# Reading a Charged, Aromatic Surface: A Nanobody Against an XRE Family Regulator

How does a small binding domain grip a surface where an exposed tryptophan and tyrosine sit among both positive and negative charges? An aromatic ring favors close, nonpolar neighbors, while each charged group needs an opposite partner and suffers near a like one. A side chain that suits one neighbor can offend the next.

The target is an XRE family transcriptional regulator from Pseudonocardia, a family typically known for binding DNA through a helix-turn-helix fold. The binder is a nanobody, a single antibody domain whose three variable loops (CDR1, CDR2 and CDR3) usually do most of the binding. Every structure and every ranking here is computed; nothing has been measured in a laboratory.

Target sequence: MSELSEKIDALIVAAGRPSYDSIAREIKAAGGPTISAPYLWQLRTGARTNPTFQHLQALATYFSGKLNVPITLSYFEASTPVDQPWRDAEDANRLETLERQLAEEREMSAKLADRGVRHFAGRYGSMSPEMQKKILAIADTLAETDEAESSTERDANSNS

Starting nanobody: EVQLVESGGGLVQPGGSLRLSCAASGFTSSIDSMAWFRQAPGKEREFVAESIRGRKPRYGASVVGRFTMSRDDSKNTVYLQMNSLRAEDTAVYYCAAEGAGVDSSGVDYWGQGTLVTVSS

Residues are numbered sequentially along each chain. On the target, the residues to keep in mind are Trp41 and Tyr20, the positive Arg17 and Arg44, the negative Asp9 and Asp21, and the loop from Gly46 to Thr49. Each variant is compared with the reference, the best design so far, which at first is the starting nanobody. Its modelled placement on the target is too uncertain for contacts to be read.

## 1. A97F + E98Y

Two neighboring CDR3 residues of the binder become large aromatics: Ala97 turns into Phe, and the negative Glu98 into Tyr. Does a pair of rings help on a surface that has rings of its own?

Result: The variant ranks lower, so the reference stays as it was. Neither design has a dependable modelled pose, so contacts cannot explain the drop, and the two mutations cannot be judged separately.

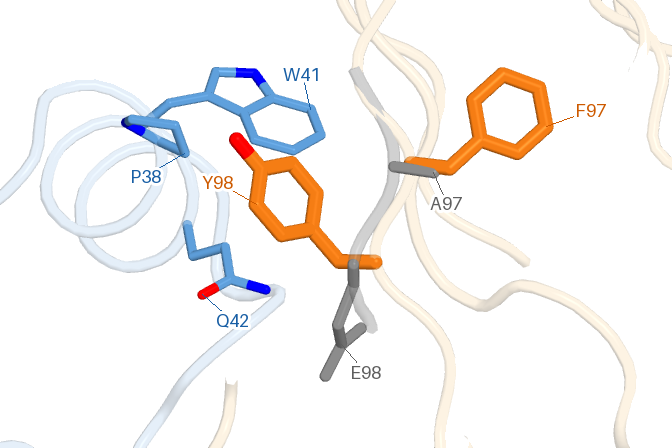
Close-up of A97F + E98Y with the old binder laid onto the new pose, near target residues Pro38, Trp41 and Gln42; the old side chains are gray, the new ones orange and the target's residues blue. Only one of the repeated predictions is pictured each time, with dashes for its possible hydrogen bonds; the discussion ignores those that don't recur across predictions.

## 2. E50F

Glu50 lies in CDR2 of the binder and carries a negative charge. What happens when it becomes Phe, which is aromatic and uncharged?

Result: E50F ranks lower and is not kept. The poses are again too uncertain to show what Glu50 or Phe50 touches. One possible reading is that an acid is useful on a surface with several arginines, and Phe gives that charge up.

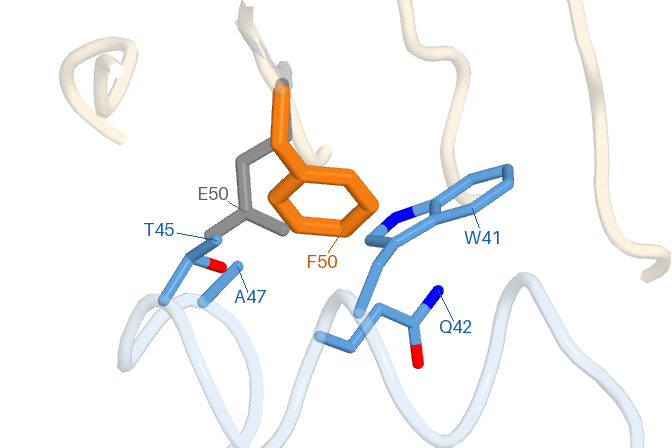
Close-up of E50F with the old binder laid onto the new pose, near target residues Trp41, Gln42, Thr45 and Ala47.

## 3. A97M

Back to CDR3, now with a single change: Ala97 becomes Met, which is longer and flexible but still nonpolar. Does the extra length matter?

Result: The variant ranks about level with the reference, which remains unchanged. Met97 makes only slight contact with the target's Trp41, while the position of Ala97 before the change is uncertain. So small a contact fits a negligible effect.

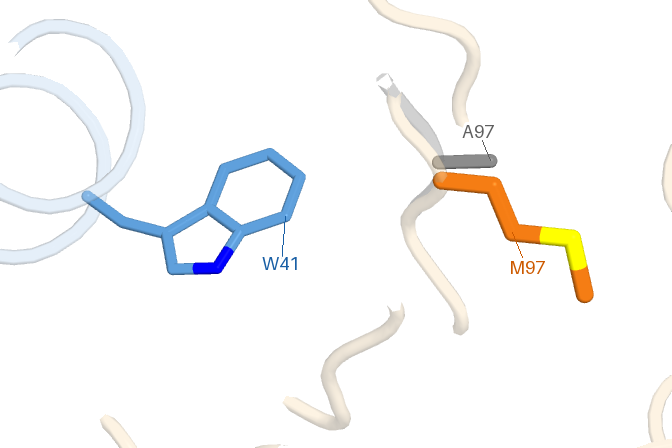
Close-up of A97M near target residue Trp41.

## 4. S104D

Ser104 of the binder, also in CDR3, is small, polar and neutral. How does the design fare when Asp puts a negative charge there?

Result: S104D ranks lower, and Ser104 stays in the reference. No reliable contact is seen for either residue, so the modelled structures leave the result unexplained.

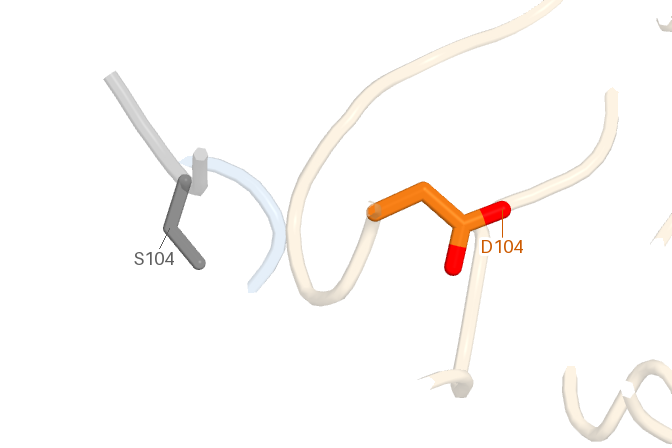
Close-up of S104D with the old binder laid onto the new pose; no target residue is close enough to be drawn.

## 5. I52V + S104P

This variant changes two loops of the binder. In CDR2, Ile52 is trimmed to the slightly smaller Val; in CDR3, Ser104 becomes the rigid Pro. Is the pair an improvement?

Result: It ranks lower, and neither mutation is carried forward. With no trustworthy contacts before or after, the fall cannot be assigned to Val52 or to Pro104.

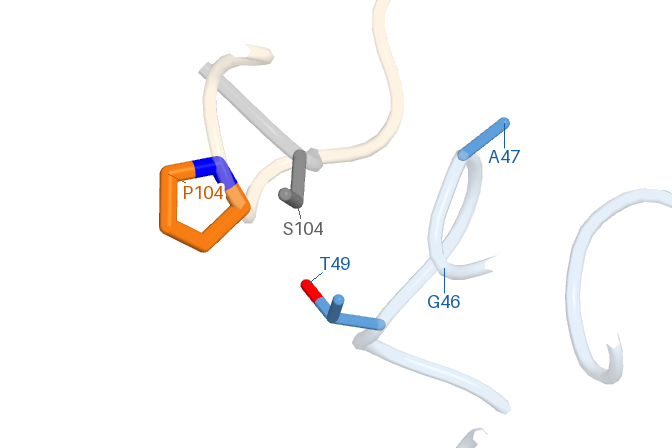
Close-up of S104P near target residues Gly46, Ala47 and Thr49.

## 6. D108A

Asp108 sits near the end of CDR3. The mutation to Ala removes its negative charge and most of its side chain. Is that a loss or a gain?

Result: D108A ranks higher and becomes the new reference. Ala108 lightly touches the target's Trp41, Gln42 and Ala47; the contacts of Asp108 cannot be read. A likely reason is that a small nonpolar group sits more comfortably than a charge beside Trp41 and Ala47.

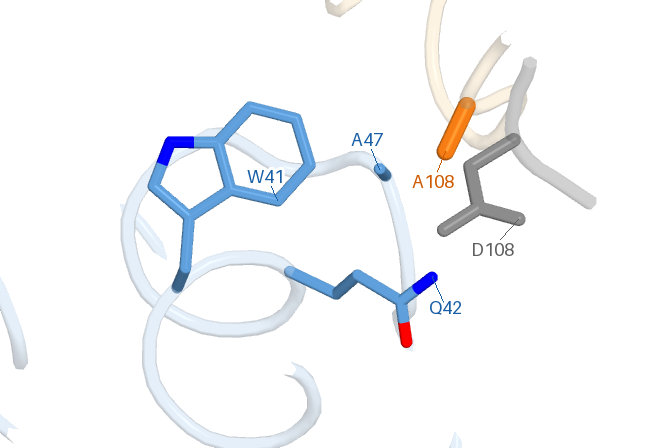
Close-up of D108A near target residues Trp41, Gln42 and Ala47.

## 7. E98P

With Ala108 in place, attention returns to Glu98 in CDR3. Pro is compact, rigid and uncharged. What does it do in place of the acid?

Result: The variant ranks far higher, and Pro98 joins Ala108 in the reference. Glu98 rested against the target's Thr45 and Ala47, whereas Pro98 rests against Trp41 and Thr45. The binder's Val107 also gains a backbone-to-backbone hydrogen bond with Ala47, though Ser33 loses its contact with Thr45. The gain plausibly reflects a compact nonpolar side chain meeting Trp41 where a charge used to be.

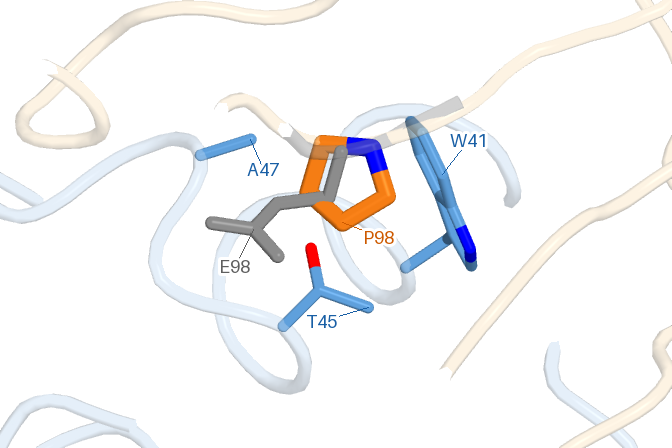
Close-up of E98P near target residues Trp41, Thr45 and Ala47.

## 8. I52R

Ile52 in CDR2 is nonpolar. Arg in its place is longer and positively charged. Does the reference benefit?

Result: I52R ranks far lower, so Ile52 is retained. Ile52 made slight contact with the target's Arg44; with Arg52 the modelled pose is no longer dependable. Placing a positive charge near Arg44 probably brings repulsion.

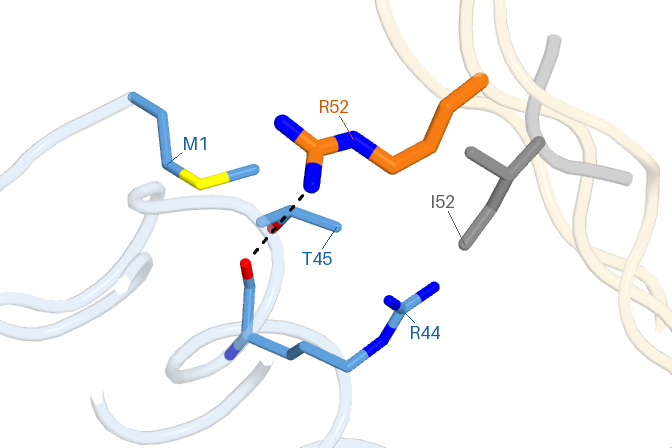
Close-up of I52R near target residues Met1, Arg44 and Thr45.

## 9. S104H

Position 104 in CDR3 is tested again, this time with His, which is larger than Ser and carries a polar aromatic ring. Where does the variant land?

Result: It ranks higher, and His104 is added to the reference alongside Ala108 and Pro98. The contacts do not account for this well. Ser104 lightly touched the target's Gly46, while His104 holds no lasting contact at all. Elsewhere, Ala108 settles against Gln42, but whether that produces the gain is unclear.

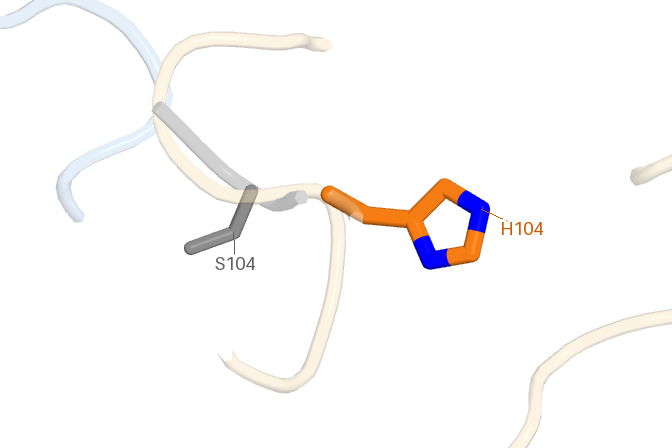
Close-up of S104H; no target residue is close enough to be drawn.

## 10. S33R + S105F

Two serines of the binder are replaced by much larger residues: Ser33 in CDR1 by positive Arg, and Ser105 in CDR3 by aromatic Phe. Does the added size pay?

Result: The pair ranks lower and is set aside. Phe105 does find neighbors, lying against the target's Met1, Ser2, Gly46 and Thr49, where Ser105 only grazed Gly46. But Ser33 had a hydrogen bond to Arg44, and Arg33 instead lies against Thr45. Glu50 also loses its hydrogen bond to Tyr20, and Phe37 its contact with Ala37 of the target. New contacts may not repay the lost polar ones, though the two mutations cannot be separated.

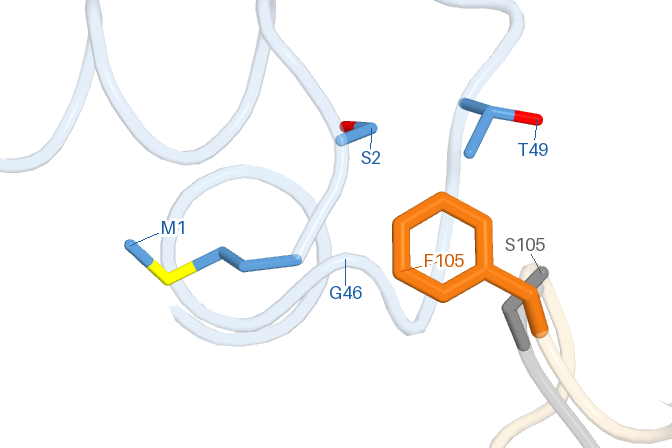
Close-up of S105F near target residues Met1, Ser2, Gly46 and Thr49.

## 11. I52R, on the newer reference

The same CDR2 mutation is now made in a reference that also contains His104. Does the changed background alter the answer?

Result: I52R again ranks far lower, and Ile52 stays. Ile52 rested against the target's Arg44; Arg52 places a like charge near it. Some contacts are gained, including Glu50 against Trp41 and a hydrogen bond from His104 to the backbone of Gly46. Others vanish, among them the hydrogen bond from Ser33 to Arg44. Repulsion between the two arginines is the simplest explanation.

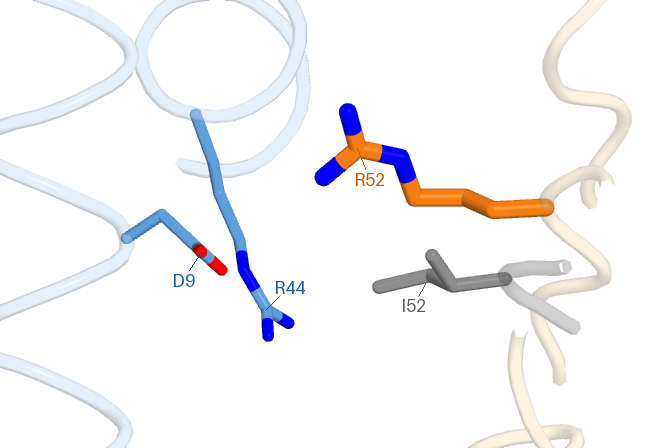
Close-up of I52R near target residues Asp9 and Arg44.

## 12. K56P

Lys56 in CDR2 is long and positive, while Pro is short, rigid and neutral. How much does the design depend on that lysine?

Result: K56P ranks about the same, and the reference keeps Lys56. In both designs, the binder's backbone at position 56 makes a hydrogen bond to the target's Arg17. Since that contact does not rely on the lysine side chain, the lack of change makes sense.

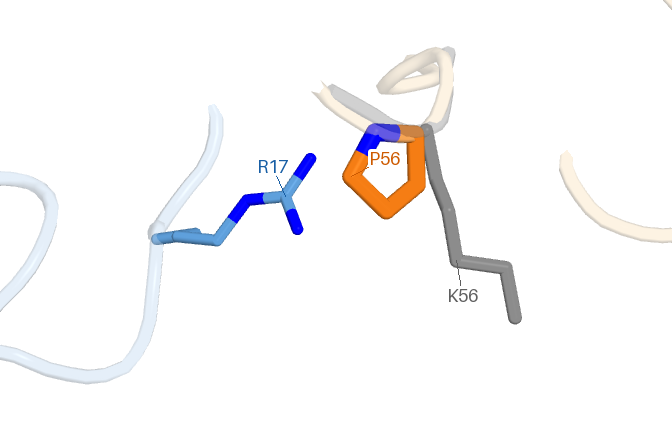
Close-up of K56P near target residue Arg17.

## 13. S33A

Ser33 in CDR1 becomes Ala, which is similar in size but has no hydroxyl group. Can so small a change matter?

Result: The variant ranks far lower, and Ser33 stays. Ser33 formed a hydrogen bond to the target's Arg44; Ala33 cannot form one with its side chain and only brushes Thr45. Ile52 also loses its contact with Arg44. The missing hydroxyl is the likely cause.

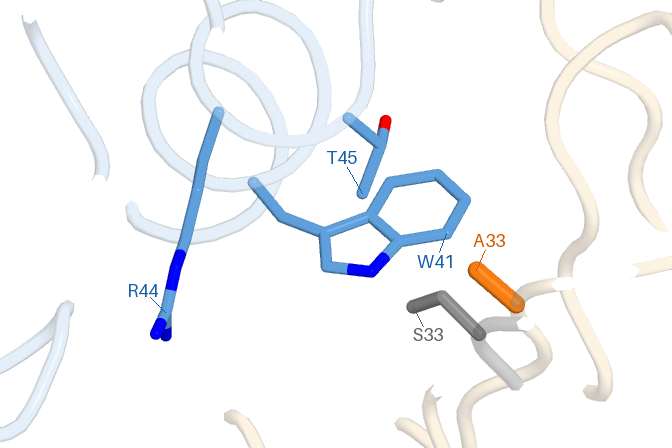
Close-up of S33A near target residues Trp41, Arg44 and Thr45.

## 14. G106L

Gly106 in CDR3 has no side chain beyond a hydrogen. Leu adds a bulky nonpolar one. Is there a use for it here?

Result: G106L ranks far lower and is dropped. Gly106 shared a backbone-to-backbone hydrogen bond with the target's Gly46, and with Leu106 no dependable pose remains. The added bulk may not fit where the two backbones run so close.

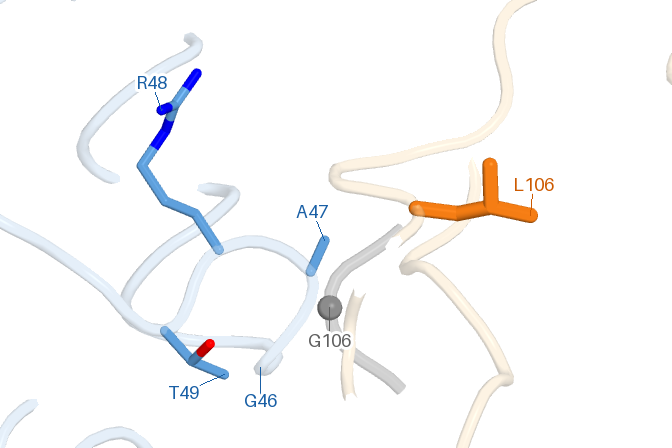
Close-up of G106L, the variant laid onto the earlier design's pose, near target residues Gly46, Ala47, Arg48 and Thr49.

## 15. R58K + A108D

Arg58 in CDR2 becomes Lys, which keeps the positive charge, while Ala108 in CDR3 goes back to the Asp of the starting design. What does the combination do?

Result: It ranks far lower, and the reference is unchanged. Arg58 lay against the target's Arg17 and Tyr20, and its side chain made a hydrogen bond to the backbone of Pro18, despite the like charges of Arg17 and Arg44 nearby. Ala108 lay against Trp41 and Gln42. The variant has no dependable pose. A charge returning beside Trp41 may contribute, but the share of each mutation is unknown.

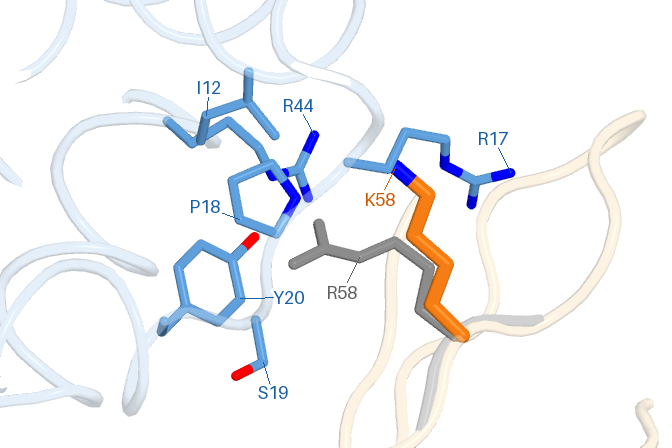
Close-up of R58K, the variant laid onto the earlier design's pose, near target residues Ile12, Arg17, Pro18, Ser19, Tyr20 and Arg44.

## 16. I52R + R58E

Now two CDR2 positions change together: Ile52 becomes positive Arg, and positive Arg58 becomes negative Glu. Does the pair behave differently from I52R alone?

Result: The variant ranks higher, and both mutations enter the reference, joining Ala108, Pro98 and His104. Arg52 forms a salt bridge with the target's Asp9, though it remains near Arg44. Glu58 forms salt bridges with Arg17 and Arg44, where Arg58 had faced them with a like charge. Ser33 shifts its hydrogen bond from Arg44 to Trp41, and Glu50 now lies against Trp41. Better charge matching probably explains the gain, but R58E has not been tried alone.

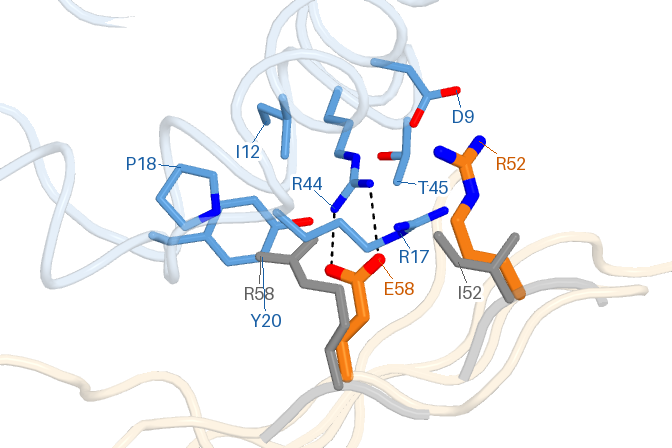
Close-up of I52R + R58E near target residues Asp9, Ile12, Arg17, Pro18, Tyr20, Arg44 and Thr45.

## 17. R52I + A108D

This variant restores two residues of the starting design, Ile52 in CDR2 and Asp108 in CDR3, while Glu58 remains. Can the reference do without Arg52 and Ala108?

Result: It ranks far lower, and both stay. Ile52 has no lasting target contact, so the salt bridge to Asp9 is gone. Asp108 gains a hydrogen bond to Gln42 but gives up Trp41. The backbone hydrogen bond between Gly106 and the target's Gly46 is lost as well. Losing a charge pair and a nonpolar contact together fits the fall, without showing which matters more.

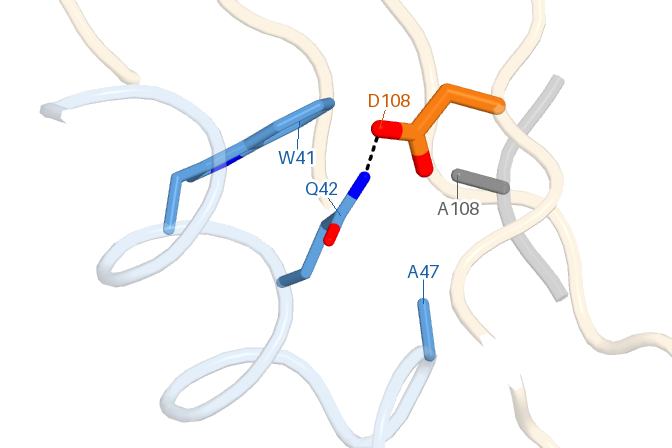
Close-up of A108D near target residues Trp41, Gln42 and Ala47.

## The final design

The best design is the reference from the sixteenth variant. It carries I52R, R58E, E98P, S104H and D108A, ranks far higher than the starting nanobody, and has a confidently modelled interface.

Final nanobody: EVQLVESGGGLVQPGGSLRLSCAASGFTSSIDSMAWFRQAPGKEREFVAESRRGRKPEYGASVVGRFTMSRDDSKNTVYLQMNSLRAEDTAVYYCAAPGAGVDHSGVAYWGQGTLVTVSS

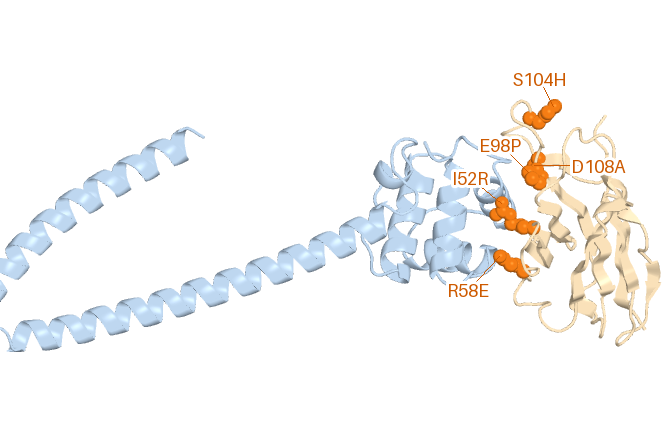
The whole final complex, with the target in pale blue, the binder in pale orange and the side chains that differ from the start as orange spheres.

## What this target wants from a binder

Around the target's Trp41, the predictions favor small, uncharged side chains in CDR3. Pro98 and Ala108 both lie against it in the final model. Asp at 108 ranks lower when compared alone, and both later variants that bring it back fall far. At 98, Pro ranks far above Glu; Tyr was tried only together with Phe97, so its own effect is unknown.

Charges need to be matched across CDR2. The predictions favor Glu58 facing Arg17 and Arg44, with Arg52 reaching Asp9. Arg52 ranks far lower while Arg58 is present, so these two positions are best considered as a pair. Glu50 is also worth keeping: it is modelled with a salt bridge to Arg44 and hydrogen bonds to Tyr20 and Trp41, and Phe there ranked lower, though in an uncertain pose.

Position 33 favors a small side chain with a hydroxyl group. Ser33 makes a hydrogen bond to Arg44 or Trp41 depending on the design, and Ala ranks far lower. Gly106 is best left bare, since its backbone meets that of Gly46 and Leu ranks far lower. Val107, next to it, makes a similar backbone bond to Ala47.

Some positions teach less. His is favored at 104 and Asp is not, for reasons the contacts do not reveal. Position 56 tolerates Lys or Pro, and position 97 tolerates Ala or Met. The framework residues Phe37, Arg45, Phe47 and Trp110 lie against Pro38, Trp41 or Tyr20 in the final model, but none was varied.

What to avoid, then, is an acid beside Trp41, an unpaired positive charge near Arg44, and bulk at Gly106. Extra contact alone is no guarantee either: Phe105 touched more of the target, in a variant that still ranked lower.